Scientist: The target is the chaperone GrpE from Crocosphaera watsonii: MRPIFELLKQWGLEMKGTVGEVIPYNPQFHQLLEGGGHAEVGEPVIIRYVGYDHDHKLLYRPKVSPVKKDEETTTTTN

The starting nanobody, numbered sequentially along its chain, is: QVQLQESGGGLVQAGGSLRLSCAAAGRTDSIYSMGWFRQAPGKEREFVGTMNLRKGRRYYADSVKGRFIISRDNAKNTVYLQMNSLKPEDTAVYYCAAYVYNYRTGNFETYWGQGTQVTVSS

Folding the sequences together gives this model.
């Protein structure tokens, strides 16, 4: 396990992001998960899957989902 | 370009309350949002909540929703974290964070404070 990981790093392959980390959304660097909702640029998102770089070039963006807003905005209840 | 200073941490009994403050200095007009993260020993840094400074919209981790409230002062250079109904699992170093959009790179930069310790005893 460890030796294979070292060989991948020597070939310039690196994981991007940490699962569970919350970061400001930027669609240039993050991919929203299908069915996970919407986020505007700068809104907090949670990394659900790591991305990958090869030789400092992004191969796959981390996949992210939005943090839910704190609001009861559209509910009309009497 | 942005400096953050947390204050208000301390020791409190379970069920108690604390209010953390984060004062921002420097290029504060460039801050998009401010928020709070926490890190317990041996664990990864955990999101607590953020506030969009222009629209006032707030976001919280599920673990603190309904107990913690982010607010700001009229000068918009200080944000607060009101922590109520504190539990031993809330024990951590609490970090203030600021998200600044860099128009030249098209990316966000995150600025961190040095942290303030919160200890909740059972």
């Amino acid at each position: 396990m460890r030796p294979i990981f070292e060989l991948l790093k020597q070939w310039g392959l690196e994981m991007k992001g940490t699962v569970g980390e919350v970061i400001p959304y930027n669609p240039q660097f993050h991919q929203l998960l299908e069915g996970g909702g919407h986020a505007e640029v700068g809104e907090p998102v949670i990394i659900r899957y790591v991305g990958y770089d090869h030789d400092h070039k992004l191969l796959y963006r981390p996949k992210v989902s939005p943090v839910k807003k704190d609001e009861e905005t559209t509910t009309t209840t009497n | 370009q942005v400096q953050l200073q947390e204050s208000g941490g301390g020791l409190v009994q379970a069920g108690g309350s604390l209010r953390l403050s984060c004062a921002a200095a420097g290029r504060t007009d460039s801050i998009y949002s401010m928020g709070w993260f926490r890190q317990a020993p041996g664990k990864e840094r955990e999101f607590v909540g953020t506030m969009n400074l222009r629209k006032g919209r707030r976001y919280y981790a599920d673990s603190v929703k309904g107990r913690f409230i982010i607010s700001r002062d009229n000068a918009k250079n200080t944000v607060y974290l009101q922590m109520n109904s504190l539990k031993p699992e809330d024990t951590a170093v609490y970090y203030c964070a600021a998200y600044v959009y860099n128009y030249r790179t098209g990316n966000f930069e995150t600025y961190w404070g040095q942290g303030t310790q919160v200890t909740v005893s059972s």

How does it sit?

Colleague: All structures and binding effects here are predictions, not measurements. The binder's CDR3 covers target Pro24, Asn26, Phe29, Val41 and Gly42. Its CDR2 meets target Glu43, Pro44 and the Val67–Asp70 loop, while framework Phe47 rests on target Val22. This design is our reference until a candidate improves on it.

Scientist: Is R58G a predicted gain, loss or neutral for binding?

Colleague: Neutral. Binder Arg58 hydrogen-bonds to target Asp70 backbone to backbone, whereas glycine only grazes it. That contact seems dispensable here, but we keep arginine.

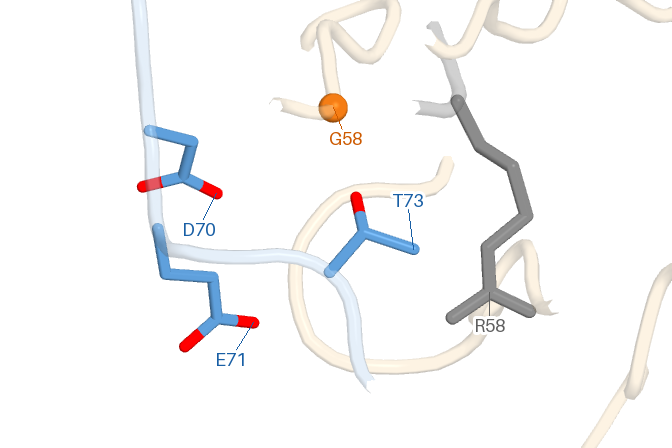
R58G near target Asp70, Glu71 and Thr73, with the old side chain gray, the new orange and target residues blue. These views use one predicted model apiece and draw its polar contacts as dashes; the discussion ignores those that don't recur across predictions.

Scientist: Is predicted binding lower or higher after Y99D?

Colleague: Much lower. Binder Tyr99 in CDR3 lies against target Pro24; with aspartate, no reliable pose emerges. A small, charged group probably makes a poor partner for proline's nonpolar ring.

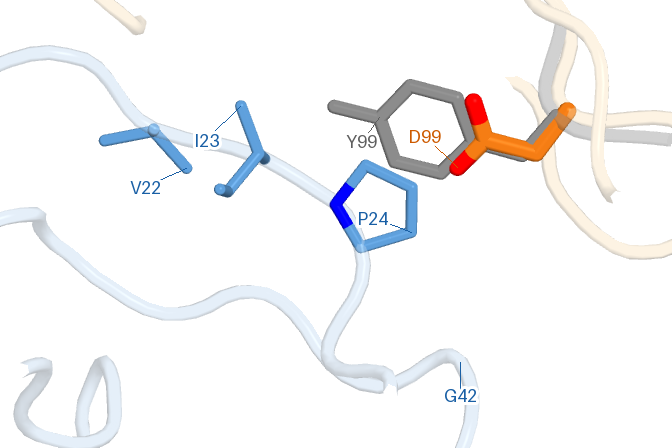
Y99D laid onto the earlier pose, near target Val22, Ile23, Pro24 and Gly42.

Scientist: Would F108Y be expected to bind less well than the reference?

Colleague: Yes, less well. Binder Phe108 in CDR3 nestles against target Pro24, Val41 and Gly42. Tyrosine leaves the pose uncertain; perhaps this nonpolar patch cannot accommodate a hydroxyl.

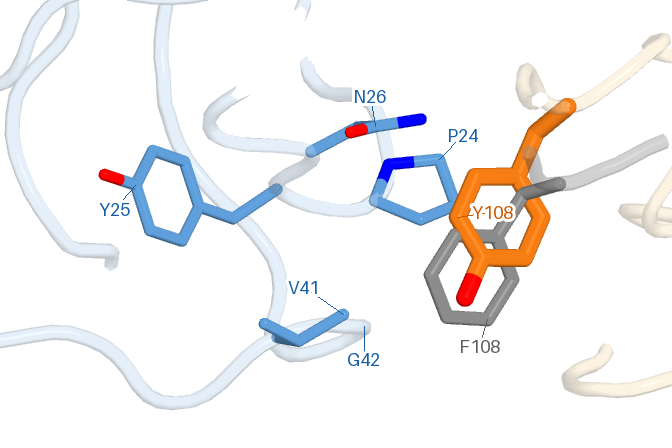
F108Y near target Pro24, Asn26, Val41 and Gly42.

Scientist: Summarise the predicted binding consequence of Y99F.

Colleague: Enhanced binding. Both rings touch target Pro24, so the contacts don't explain it, though shedding the hydroxyl may suit nonpolar surroundings. This becomes the reference.

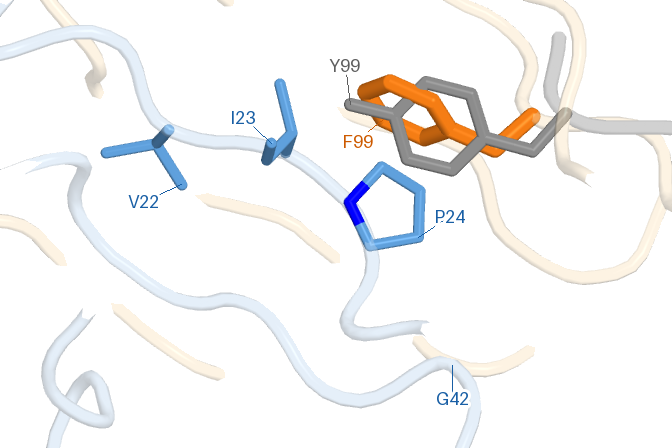
Y99F near target Val22, Ile23, Pro24 and Gly42.

Scientist: How would you label Y101E: gain, loss or neutral?

Colleague: A large predicted loss. Binder Tyr101 only brushes target Asn26, yet glutamate leaves no dependable pose. So faint a contact hardly accounts for that; the ring might support CDR3's shape.

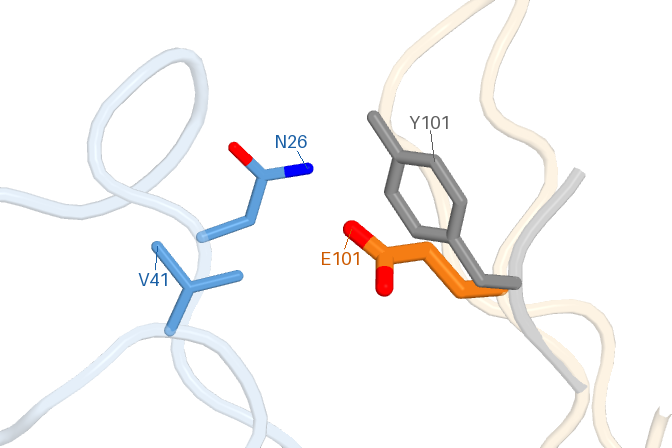
Y101E laid onto the earlier pose, near target Asn26 and Val41.

Scientist: Does R57W lower or raise predicted binding?

Colleague: It raises it. Binder Arg57 in CDR2 forms a salt bridge with target Glu43 but sits near the like-charged Lys69. Tryptophan lies against that lysine, and binder Tyr59 gains contact with target Lys68. Removing repulsion and covering lysine's hydrocarbon stem plausibly outweigh the lost bridge. The reference now includes Trp57.

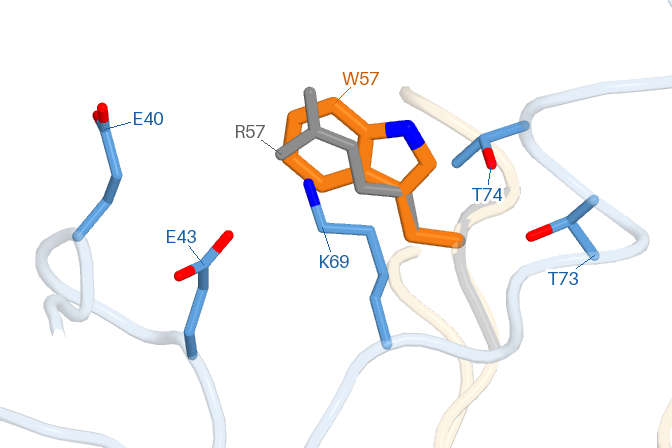
R57W near target Glu40, Glu43 and Lys69.

Scientist: Would Y32N/T50W bind less well than the reference?

Colleague: No, it is predicted to bind better. In CDR1, Asn32 gives up tyrosine's hydrogen bond to the target's Val41 backbone and scarcely reaches Gly42. In CDR2, Thr50 only skimmed target Pro44, but tryptophan spans Val22, Ile23, Pro24 and Pro44. That broad nonpolar contact is attractive, though neither substitution can be credited separately. Both enter the reference.

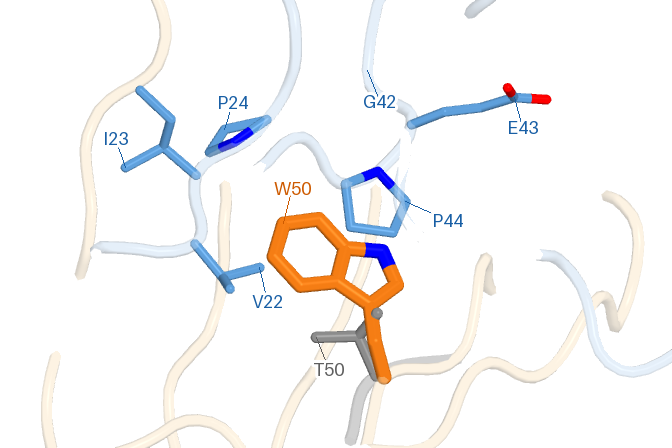
T50W near target Val22, Ile23, Pro24 and Pro44.

Scientist: What is the expected binding consequence of G106L?

Colleague: Unaltered binding. This CDR3 position hydrogen-bonds to target Asn26 through its backbone, which leucine does too. Glycine stays.

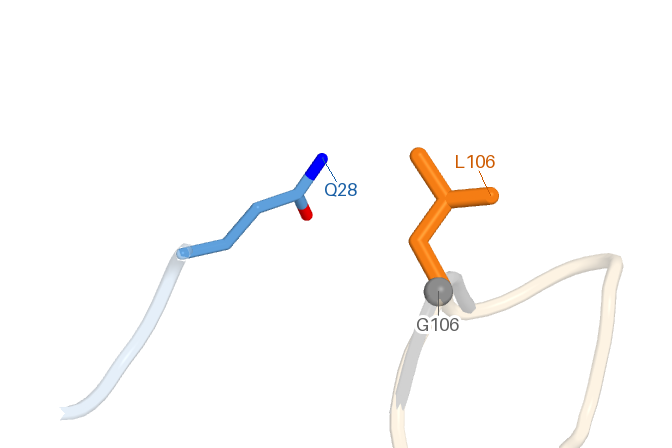
G106L near target Gln28.

Scientist: Gain, loss or neutral for W57R/F99Y?

Colleague: A large predicted loss. Binder Trp57 lay against target Glu43 and Lys69; arginine just grazes Glu71. Binder Tyr99 keeps target Pro24, adding Gly42 and a hydrogen bond to Asn26, but the pose shifts and binder Trp50 leaves target Val22 and Ile23. New hydrogen bonds apparently don't compensate for undoing two helpful substitutions.

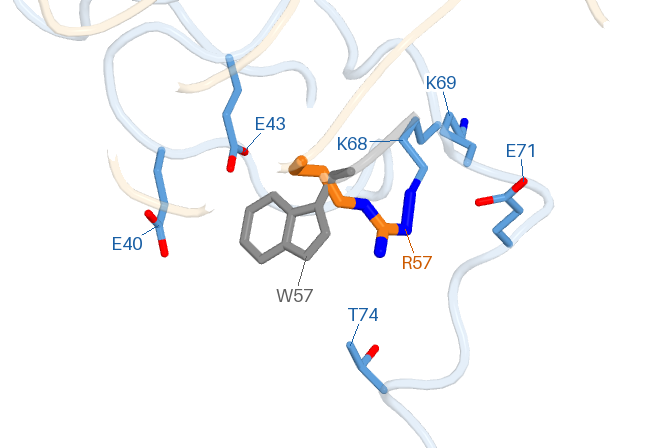
W57R near target Glu43, Lys69 and Glu71.

Scientist: Is modelled binding lower or higher after W57Y/F108I?

Colleague: Much lower. Binder Tyr57 keeps target Lys69 but loses Glu43. Binder Ile108 retains only target Pro24, losing Asn26, Val41 and Gly42, and binder Asn107 loses its hydrogen bond to Asn26. Both replacements cover less surface, and either could be responsible.

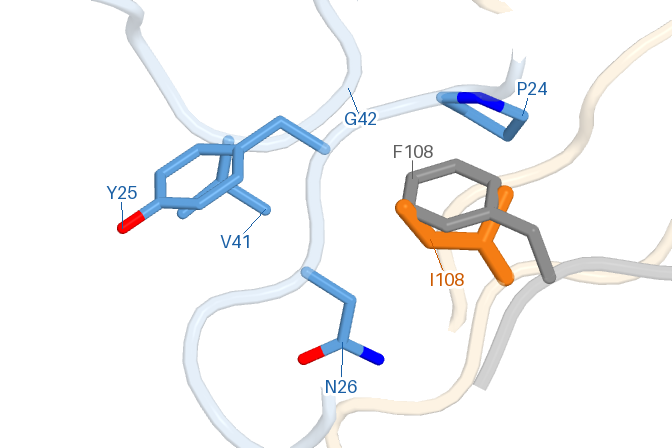
F108I near target Pro24, Asn26, Val41 and Gly42.

Scientist: Would Y101K be predicted to bind less well than the reference?

Colleague: Yes, less well. Lysine trades tyrosine's faint touch on target Asn26 for no stable contact. Binder Trp50 also leaves target Val22 and Ile23, despite new hydrogen bonds to the target's Gly42 backbone. Both charges fare poorly at binder position 101, suggesting that the tyrosine matters indirectly.

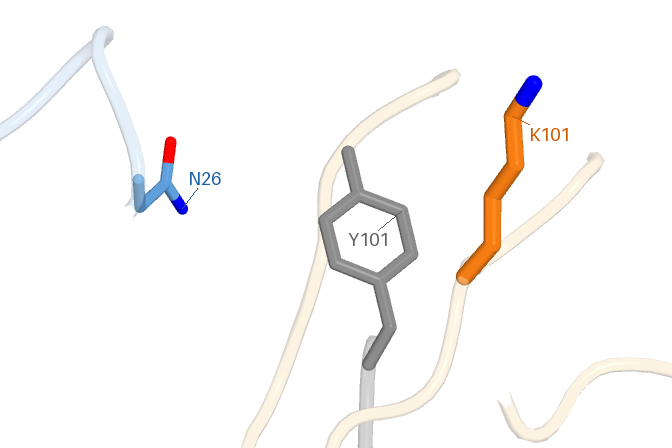
Y101K near target Asn26.

Scientist: Summarise what W50T/W57R does to predicted binding.

Colleague: It greatly reduces it. Binder Thr50 keeps only target Pro44, giving up Val22, Ile23 and Pro24. Binder Arg57 regains its salt bridge with target Glu43, along with the unfavorable closeness to Lys69. This candidate can't apportion the loss.

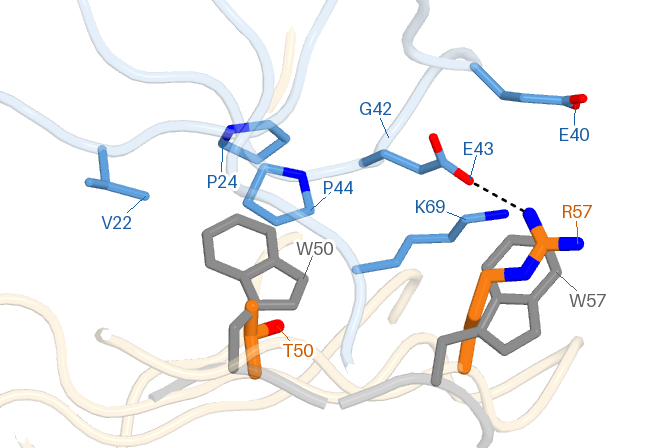
W50T/W57R near target Val22, Pro24, Glu43, Pro44 and Lys69.

Scientist: Which label fits F99V/T105N: gain, loss or neutral?

Colleague: Loss, and a large one in the predictions. Binder Phe99 rested on target Pro24, and binder Thr105 just reached target Phe29; the variant has no convincing pose. Valine may be too short to replace the ring, but asparagine could contribute too.

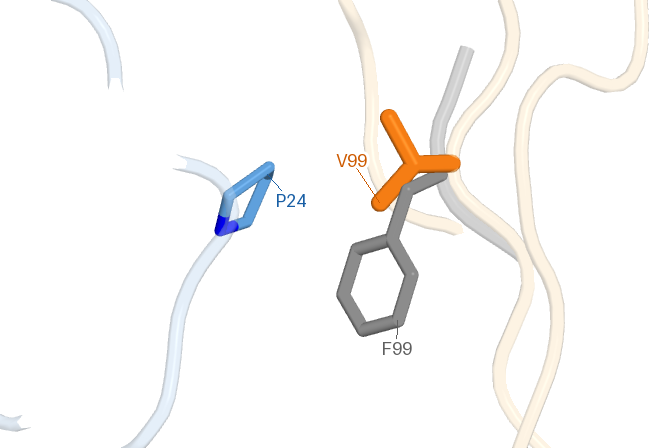
F99V laid onto the earlier pose, near target Pro24.

Scientist: Is expected binding lower or higher with Y59M/G106M?

Colleague: Much lower. Binder Tyr59 spanned target Pro44, Val67, Lys68 and Lys69; methionine keeps only Lys68. Binder Met106 preserves the backbone bond to target Asn26, while binder Trp50 slips off target Val22, Ile23 and Pro24. Since leucine was tolerated at 106, I suspect the missing ring, though it isn't isolated.

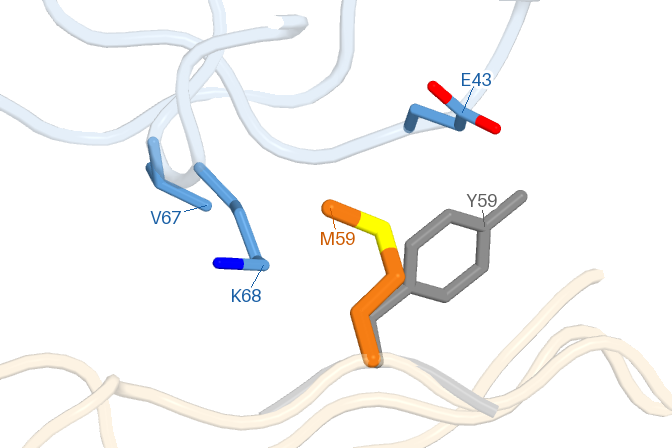
Y59M, with the old binder laid onto the new pose, near target Glu43, Val67 and Lys68.

Scientist: Would G106R bind less well than the reference?

Colleague: Yes, less well, according to the predictions. The backbone bond to target Asn26 disappears, arginine finds no lasting partner, and binder Trp50 loses target Val22 and Ile23. Given leucine's result, charge or length seems a likelier cause than simply having a side chain.

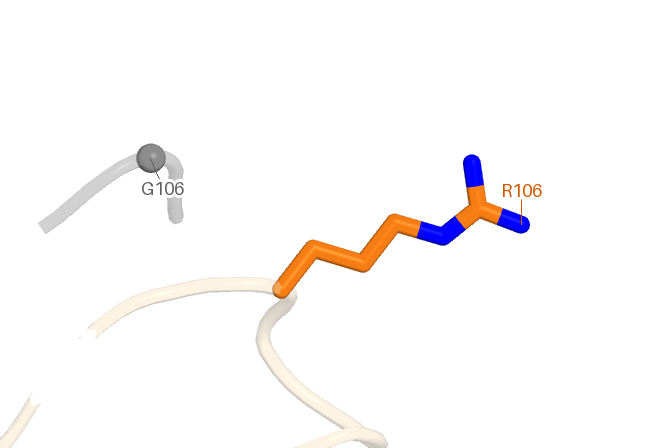
G106R, with the old binder laid onto the new pose and no target residue close enough to draw.

Scientist: And the predicted binding consequence of W57R alone?

Colleague: Greatly reduced binding. Arginine bridges to target Glu43 and still touches Lys69, but puts a positive charge beside it again. This isolates the preference for tryptophan, and means the paired reversions can't establish binder Trp50's own contribution.

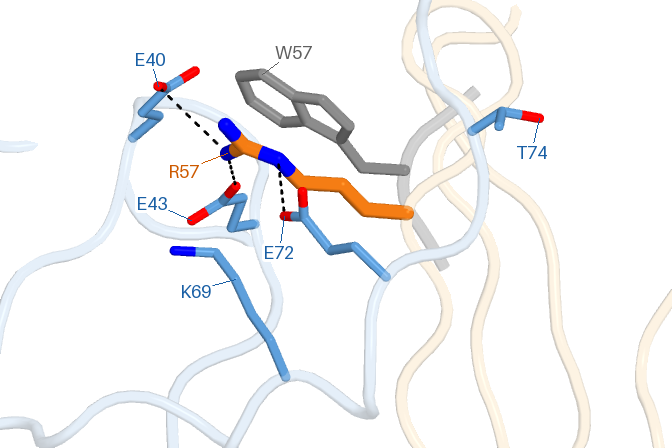
W57R near target Glu40, Glu43 and Lys69.

Scientist: Which design comes out best?

Colleague: The one carrying Y32N/T50W/R57W/Y99F, predicted to bind far better than the start, with moderate confidence in its interface: QVQLQESGGGLVQAGGSLRLSCAAAGRTDSINSMGWFRQAPGKEREFVGWMNLRKGWRYYADSVKGRFIISRDNAKNTVYLQMNSLKPEDTAVYYCAAFVYNYRTGNFETYWGQGTQVTVSS

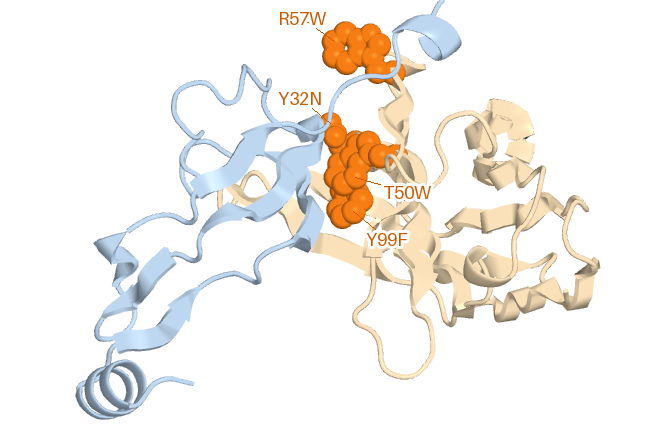
The final complex, with the target pale blue, the binder pale orange and side chains that differ from the start as orange spheres.

Scientist: So what does this target want from a binder?

Colleague: The predictions favor broad aromatic contact. Binder Phe99 and Phe108 suit the patch around target Pro24, and both do better than tyrosine. Binder Trp57 is preferred over arginine beside target Glu43 and Lys69. With less direct evidence, they favor binder Trp50, introduced alongside Asn32, across target Val22–Pro24 and Pro44, and binder Tyr59 against target Pro44 and Val67–Lys69.

They also favor keeping binder Tyr101 and the hydrogen bonds from binder positions 106 and 107 to target Asn26. Binder position 58 tolerates glycine, and 106 tolerates leucine. Avoid the charged replacements seen at 99, 101 and 106, and be wary of shrinking the interface rings or trading their packing for polar bonds.